# Substitutions in a minibinder against a Halobacteriovorax GAF domain protein

The surface this binder covers is mostly helical, with leucine, isoleucine and tyrosine side chains set among charged ones and bordered by loops and a few strand residues. It belongs to a GAF domain-containing protein from Halobacteriovorax.

Target sequence, possibly a single domain of that protein: MLAPVLRGGADDRELIYNIEVYKWIIEARNKISKLADWIGIYYKSEYISGEKSSDLLLGPYIGESTDHVKIPISEGLCGLALREERVVNIGDVNEDSRHIACSLKTKSELIIPLKNSYGDSIAELDIDSNMLNAFSKEVEEELKEFCLTFPLK

Starting binder, 92 residues: MTEEEKRRQSMEITPEKQKDIFDLLDIAFDVAKELRENGDKLSKEELQELIELLEREKEEFIKKTGYDPVARNAAIQNVDNVISALKRKKNQ

All structures and binding outcomes here are computational estimates, and none has been measured. Each mutant carries substitutions in the binder and is compared with the current lead, the best design so far, from which it is made.

## E to H at position 4, F to K at position 22

The binder's E4, in helix 1, sits near the similarly charged target D37. Its F22, in helix 2, rests against target K23, I26 and E27. Is a gain, loss or no change in binding predicted?

Result: A loss. The mutant cannot be placed reliably on the target. Losing the hydrophobic ring may outweigh any relief of charge repulsion, but the two effects cannot be separated.

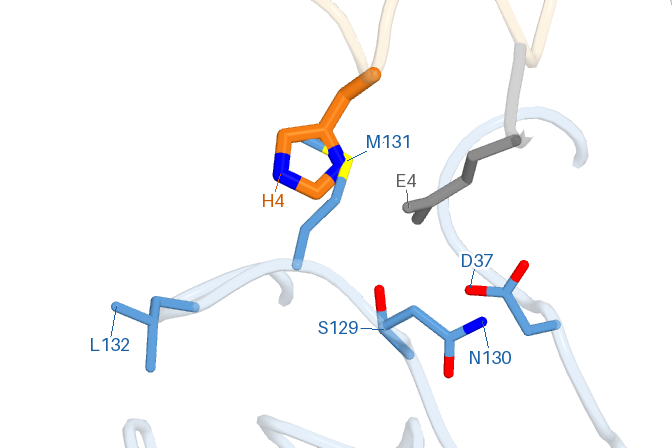
E to H at position 4, overlaid on the earlier pose, with the old side chain gray, the new one orange and target D37, N130 and M131 among the blue residues. In every panel, a dashed line is a polar contact in that particular model; the text follows the consensus of the predictions, so the two can differ.

## L to P at position 25, V to T at position 82

The binder's L25, in helix 2, contacts target I19 and K23, while its V82, in helix 4, grazes target L15 and I19. Briefly, what does this pair do to predicted binding?

Result: It impairs it severely, and no dependable binding arrangement emerges. Proline probably disrupts helix 2 while removing a hydrophobic contact, though the threonine may contribute.

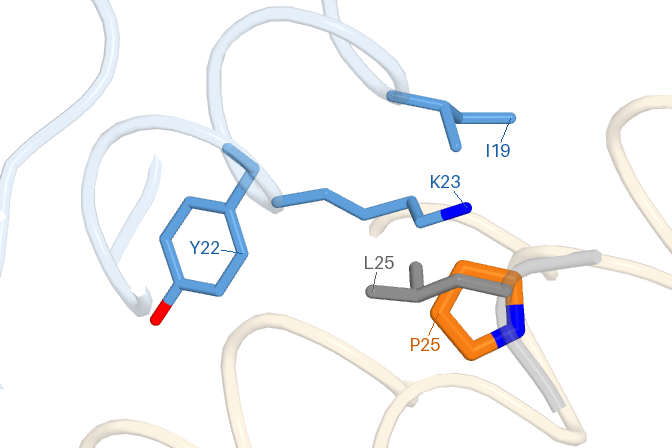
L to P at position 25, overlaid on the earlier pose, with target I19, Y22 and K23.

## F to K at position 29

The binder's F29, in helix 2, lies against target I16, I19 and E20. Claim: the lysine mutant and the current lead are predicted to bind about equally. True or false?

Result: False; the mutant is predicted to bind far better and becomes the current lead. K29 touches the same residues, and the binder's K33 now reaches target I16. Lysine's carbon chain plausibly covers the isoleucines while its charge suits target E20, despite the nearby positive target K23.

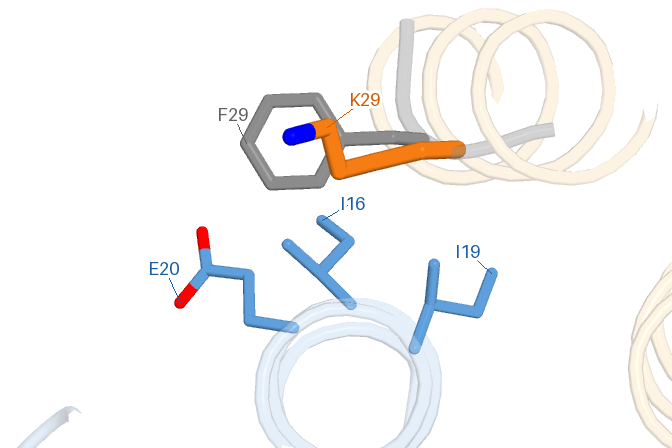
F to K at position 29, with target I16, I19 and E20.

## N to R at position 81

The binder's N81, in helix 4, only brushes target L2, L6 and L15. Gain, loss or no change in modelled binding from arginine?

Result: Loss. R81 makes only glancing contact with target V5 and L15. This hydrophobic patch seems to offer its charge no partner.

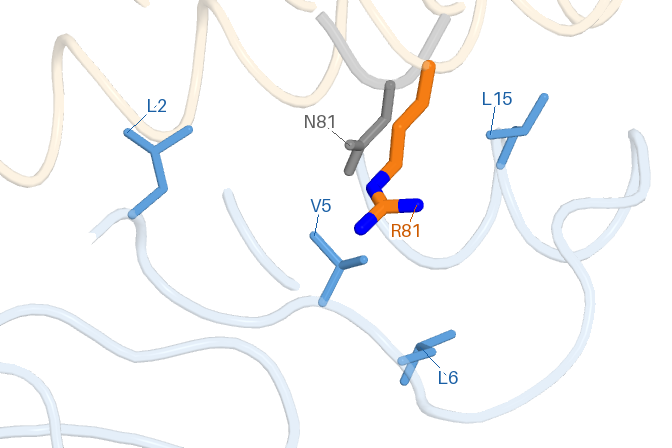
N to R at position 81, with target L2, V5, L6 and L15.

## N to L at position 81

The same binder asparagine, at the fringe of target L2, L6 and L15, now becomes leucine. What happens to predicted binding?

Result: It weakens. L81 settles against target L2 and L15, and binder N78 gains a hydrogen bond to target N18. However, binder R36 leaves target I16 and approaches the positive target R13. Better local packing may come at a cost elsewhere.

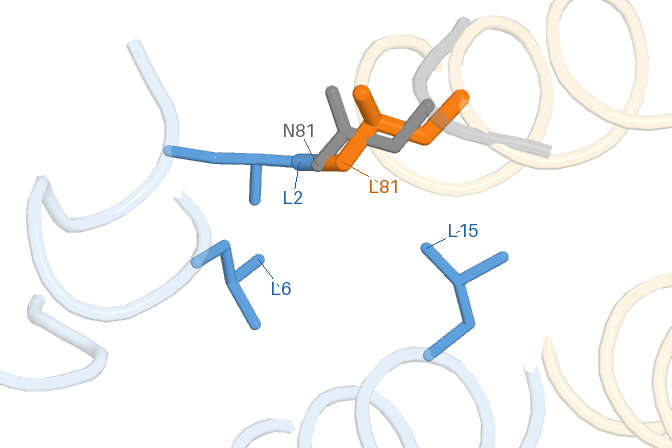
N to L at position 81, with target L2, L6 and L15.

## F to M at position 22

The binder's F22 leans on target K23, I26 and E27. Claim: methionine here leaves predicted binding about the same. True or false?

Result: True, and the current lead stays. M22 keeps the contacts with target K23 and I26 but not E27, suggesting that a flexible hydrophobic chain can stand in for the ring.

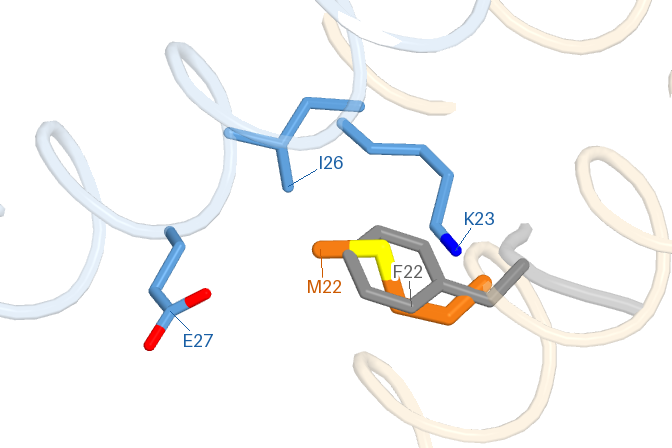
F to M at position 22, with target K23, I26 and E27.

## F to Y at position 22

Tyrosine adds a hydroxyl to the binder ring that meets target K23, I26 and E27. Is the prediction a gain, a loss or no change?

Result: A large loss. Y22 still touches target K23 and I26 and hydrogen-bonds to that lysine's backbone, while binder R8 gains a hydrogen bond to the backbone of target L35. These contacts do not explain the loss, although stripping water from the hydroxyl could be costly.

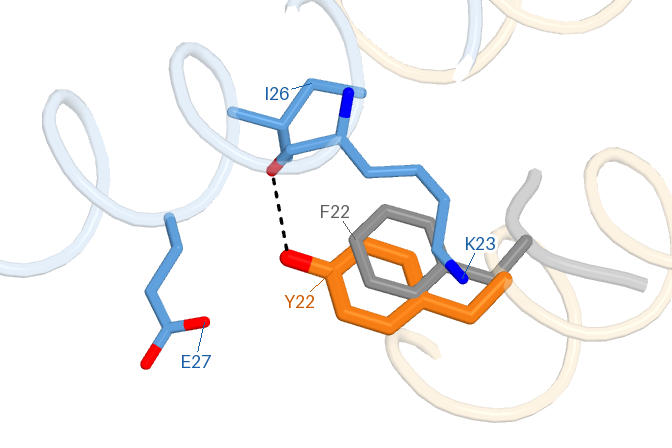
F to Y at position 22, with target K23, I26 and E27.

## R to K at position 7, F to L at position 22

The binder's R7, in helix 1, forms a salt bridge with target D37, and its F22 covers target K23, I26 and E27. Briefly, how does computed binding respond?

Result: It hardly changes, and neither substitution is kept. K7 has no lasting contact, while L22 holds target K23 and I26. Binder E5 gains target M131, binder R8 hydrogen-bonds to the backbone of target L35, and binder Q18 shifts its packing from target I26 to N30. The salt bridge may be dispensable, or these contacts may compensate.

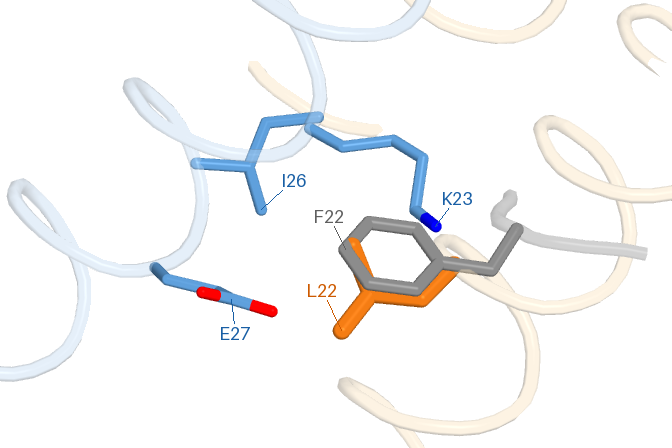
F to L at position 22, with target K23, I26 and E27.

## Q to I at position 18, L to K at position 35

In helix 2, the binder's Q18 touches target I26 and hydrogen-bonds to target N30, while its L35 meets target D12. Claim: this mutant matches the current lead in predicted binding. True or false?

Result: False; it is predicted to bind far worse. I18 touches target N30 without the hydrogen bond, and K35 adds a salt bridge to target D12. Binder R8 and N78 gain contacts, but binder R36 loses target I16. The lost interactions may outweigh the new ones, though neither substitution can be blamed alone.

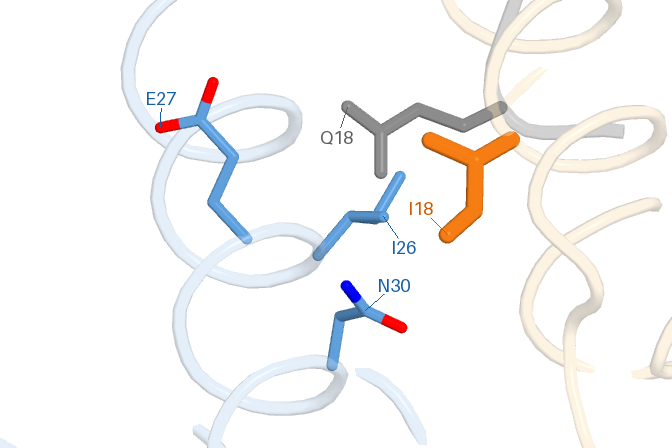
Q to I at position 18, with target I26, E27 and N30.

## F to D at position 22, K to V at position 29

The binder's F22 contacts target K23, I26 and E27, and its K29 lies along target I16, I19 and E20. Gain, loss or no change in expected binding?

Result: A large loss, with no trustworthy placement of the binder. Aspartate probably suits neither the hydrophobic target I26 nor the acidic E27, and valine lacks lysine's reach and charge. Either or both could be responsible.

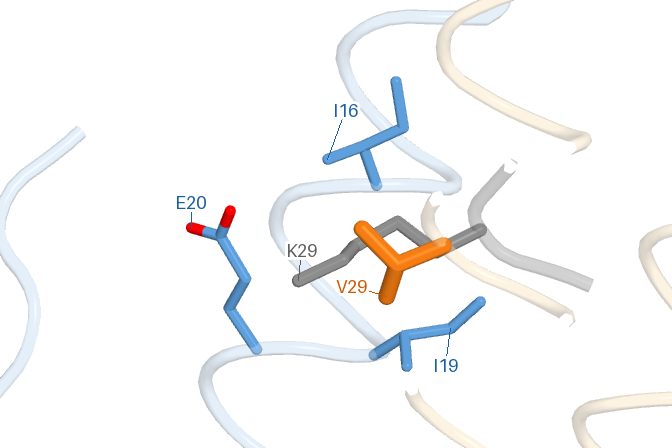
K to V at position 29, with target I16, I19 and E20.

## K to F at position 29, A to S at position 71

The binder's K29 spans target I16, I19 and E20, while its A71, in helix 4, skims target I62. In short, what is the predicted effect on binding?

Result: It is greatly impaired. F29 touches those same neighbors, S71 makes a backbone hydrogen bond to target Y22, and binder R36 gains target R13. Undoing the earlier lysine substitution is the likely cause, while serine's own effect is unknown.

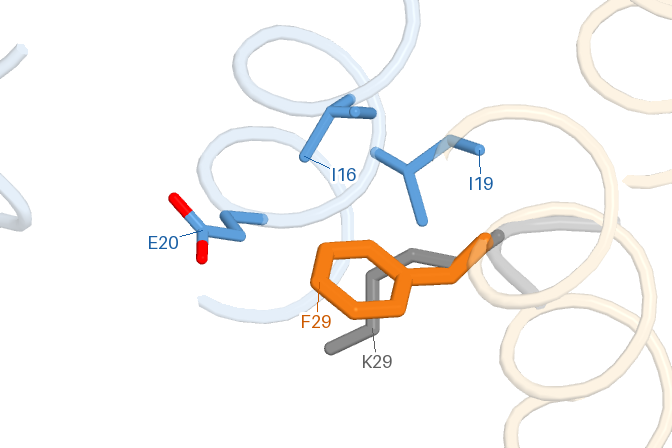
K to F at position 29, with target I16, I19 and E20.

## A to F at position 32

The binder's A32, in helix 2, sits against target I16. Claim: the phenylalanine mutant is predicted to bind about as well as the current lead. True or false?

Result: False; predicted binding is far worse. F32 reaches target D12, L15 and I16, but binder L35 loses target D12 and binder R36 loses target I16. Binder D26 also nears the negative target E20. The ring probably wedges the helices apart.

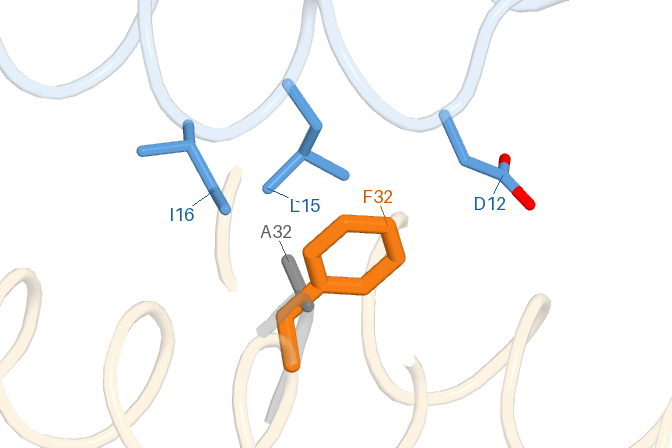
A to F at position 32, with target D12, L15 and I16.

## Q to L at position 18

The binder's Q18 contacts target I26 and hydrogen-bonds to target N30. Does leucine bring a predicted gain, loss or no change?

Result: Essentially no change, so the current lead stays. L18 only grazes those two residues, which suggests that glutamine's hydrogen bond contributes little overall.

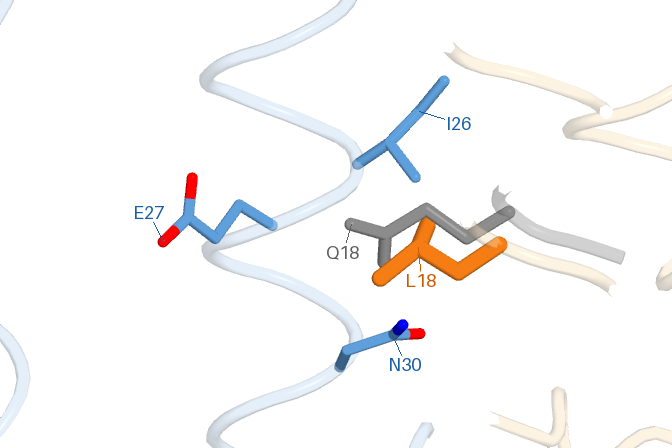
Q to L at position 18, with target I26, E27 and N30.

## Q to L at position 18, V to S at position 70

The binder's Q18 again gives up its place beside target I26 and N30. Its V70, in helix 4, rests on target I62 and G63. Briefly, what does this pair do to modelled binding?

Result: It improves it, and both substitutions pass into the new current lead. L18 again makes only faint contact, while S70 keeps target I62 but not G63. Since leucine alone is neutral, serine appears to supply the gain, at least alongside L18. A smaller polar side chain may fit better where the target's strand meets a loop.

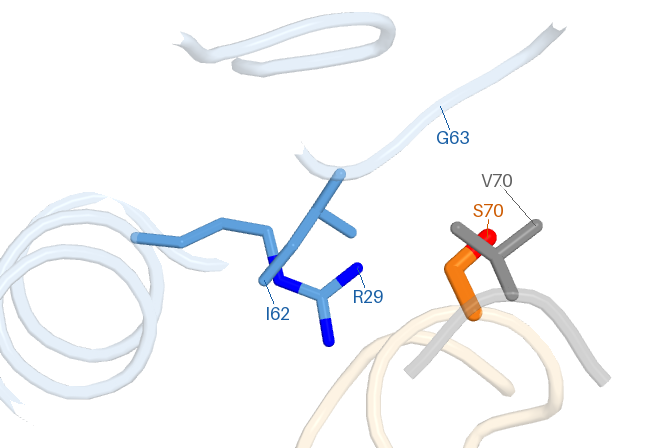
V to S at position 70, with target R29, I62 and G63.

## A to V at position 28

The binder's A28, in helix 2, lies just within reach of target I19. Claim: valine leaves computed binding about equal. True or false?

Result: False; the mutant is predicted to bind worse. V28 makes fuller contact with target I19, but binder Q77 loses target L2. The added bulk may shift how the binder sits, and valine also favors helices less than alanine does.

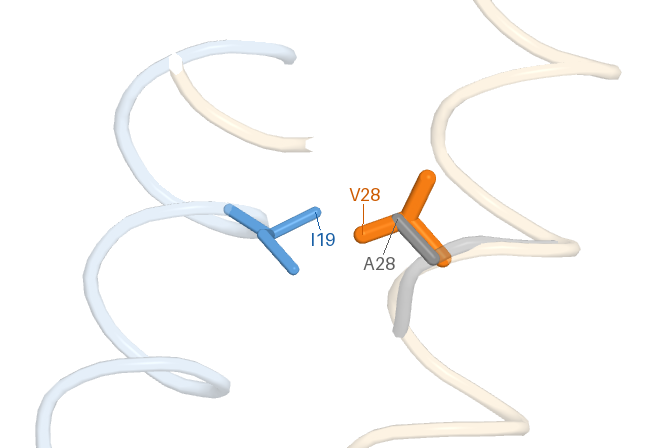
A to V at position 28, with target I19.

## R to H at position 36, P to I at position 69

The binder's R36, in helix 2, touches target D12 and I16, while its P69, at the start of helix 4, has no consistent target contact. Gain, loss or no change in predicted binding?

Result: No appreciable change, and neither substitution is kept. H36 contacts target D12, R13 and I16, I69 finds no stable partner, and binder D68 loses its salt bridge with target R29. Both substitutions may be tolerated, or their effects may cancel.

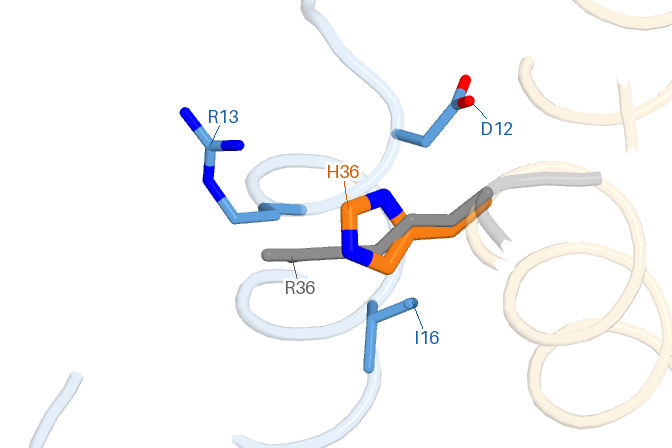
R to H at position 36, with target D12, R13 and I16.

## What this target wants from a binder

The best design carries Q to L at position 18, F to K at position 29 and V to S at position 70. It is predicted to bind far better than the starting design, with a confidently modelled interface.

Final sequence: MTEEEKRRQSMEITPEKLKDIFDLLDIAKDVAKELRENGDKLSKEELQELIELLEREKEEFIKKTGYDPSARNAAIQNVDNVISALKRKKNQ

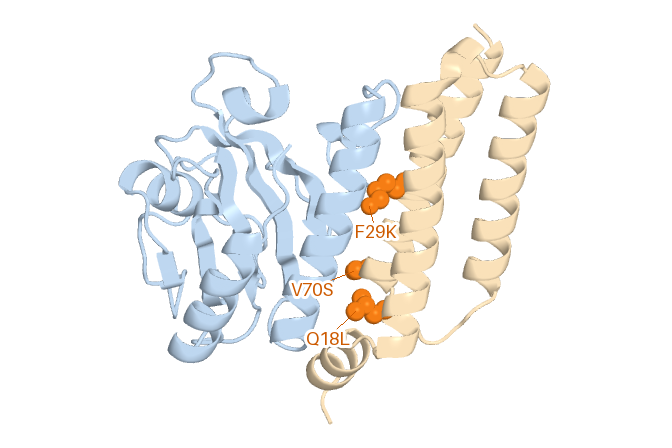
The whole final complex, with the target pale blue, the binder pale orange and side chains that differ from the start as orange spheres.

The predictions favor a binder whose helix 2 lays F22, L25, K29, A32 and K33 along target I16, I19, K23 and I26, with binder L35 and R36 covering target D12. Salt bridges join binder D26 to target K23, binder R7 and R8 to target D37, and binder D68 to target R29, though those from R7 and D68 appear replaceable. In helix 4, binder S70 meets target I62, and binder A74 and N78 meet target Y22.

On the binder, the clearest predicted preference is for lysine over phenylalanine at position 29. Position 22 favors a hydrophobic side chain such as phenylalanine, methionine or probably leucine. Positions 28 and 32 favor alanine over the larger residues tried, position 18 accepts glutamine or leucine, and position 70 favors serine over valine alongside L18.

The predictions argue against tyrosine at position 22 and arginine or leucine at position 81. Charge at position 22 and proline at position 25 also look unfavorable, though only paired substitutions test them. An added contact is no assurance of better predicted binding here, especially when it displaces an existing one.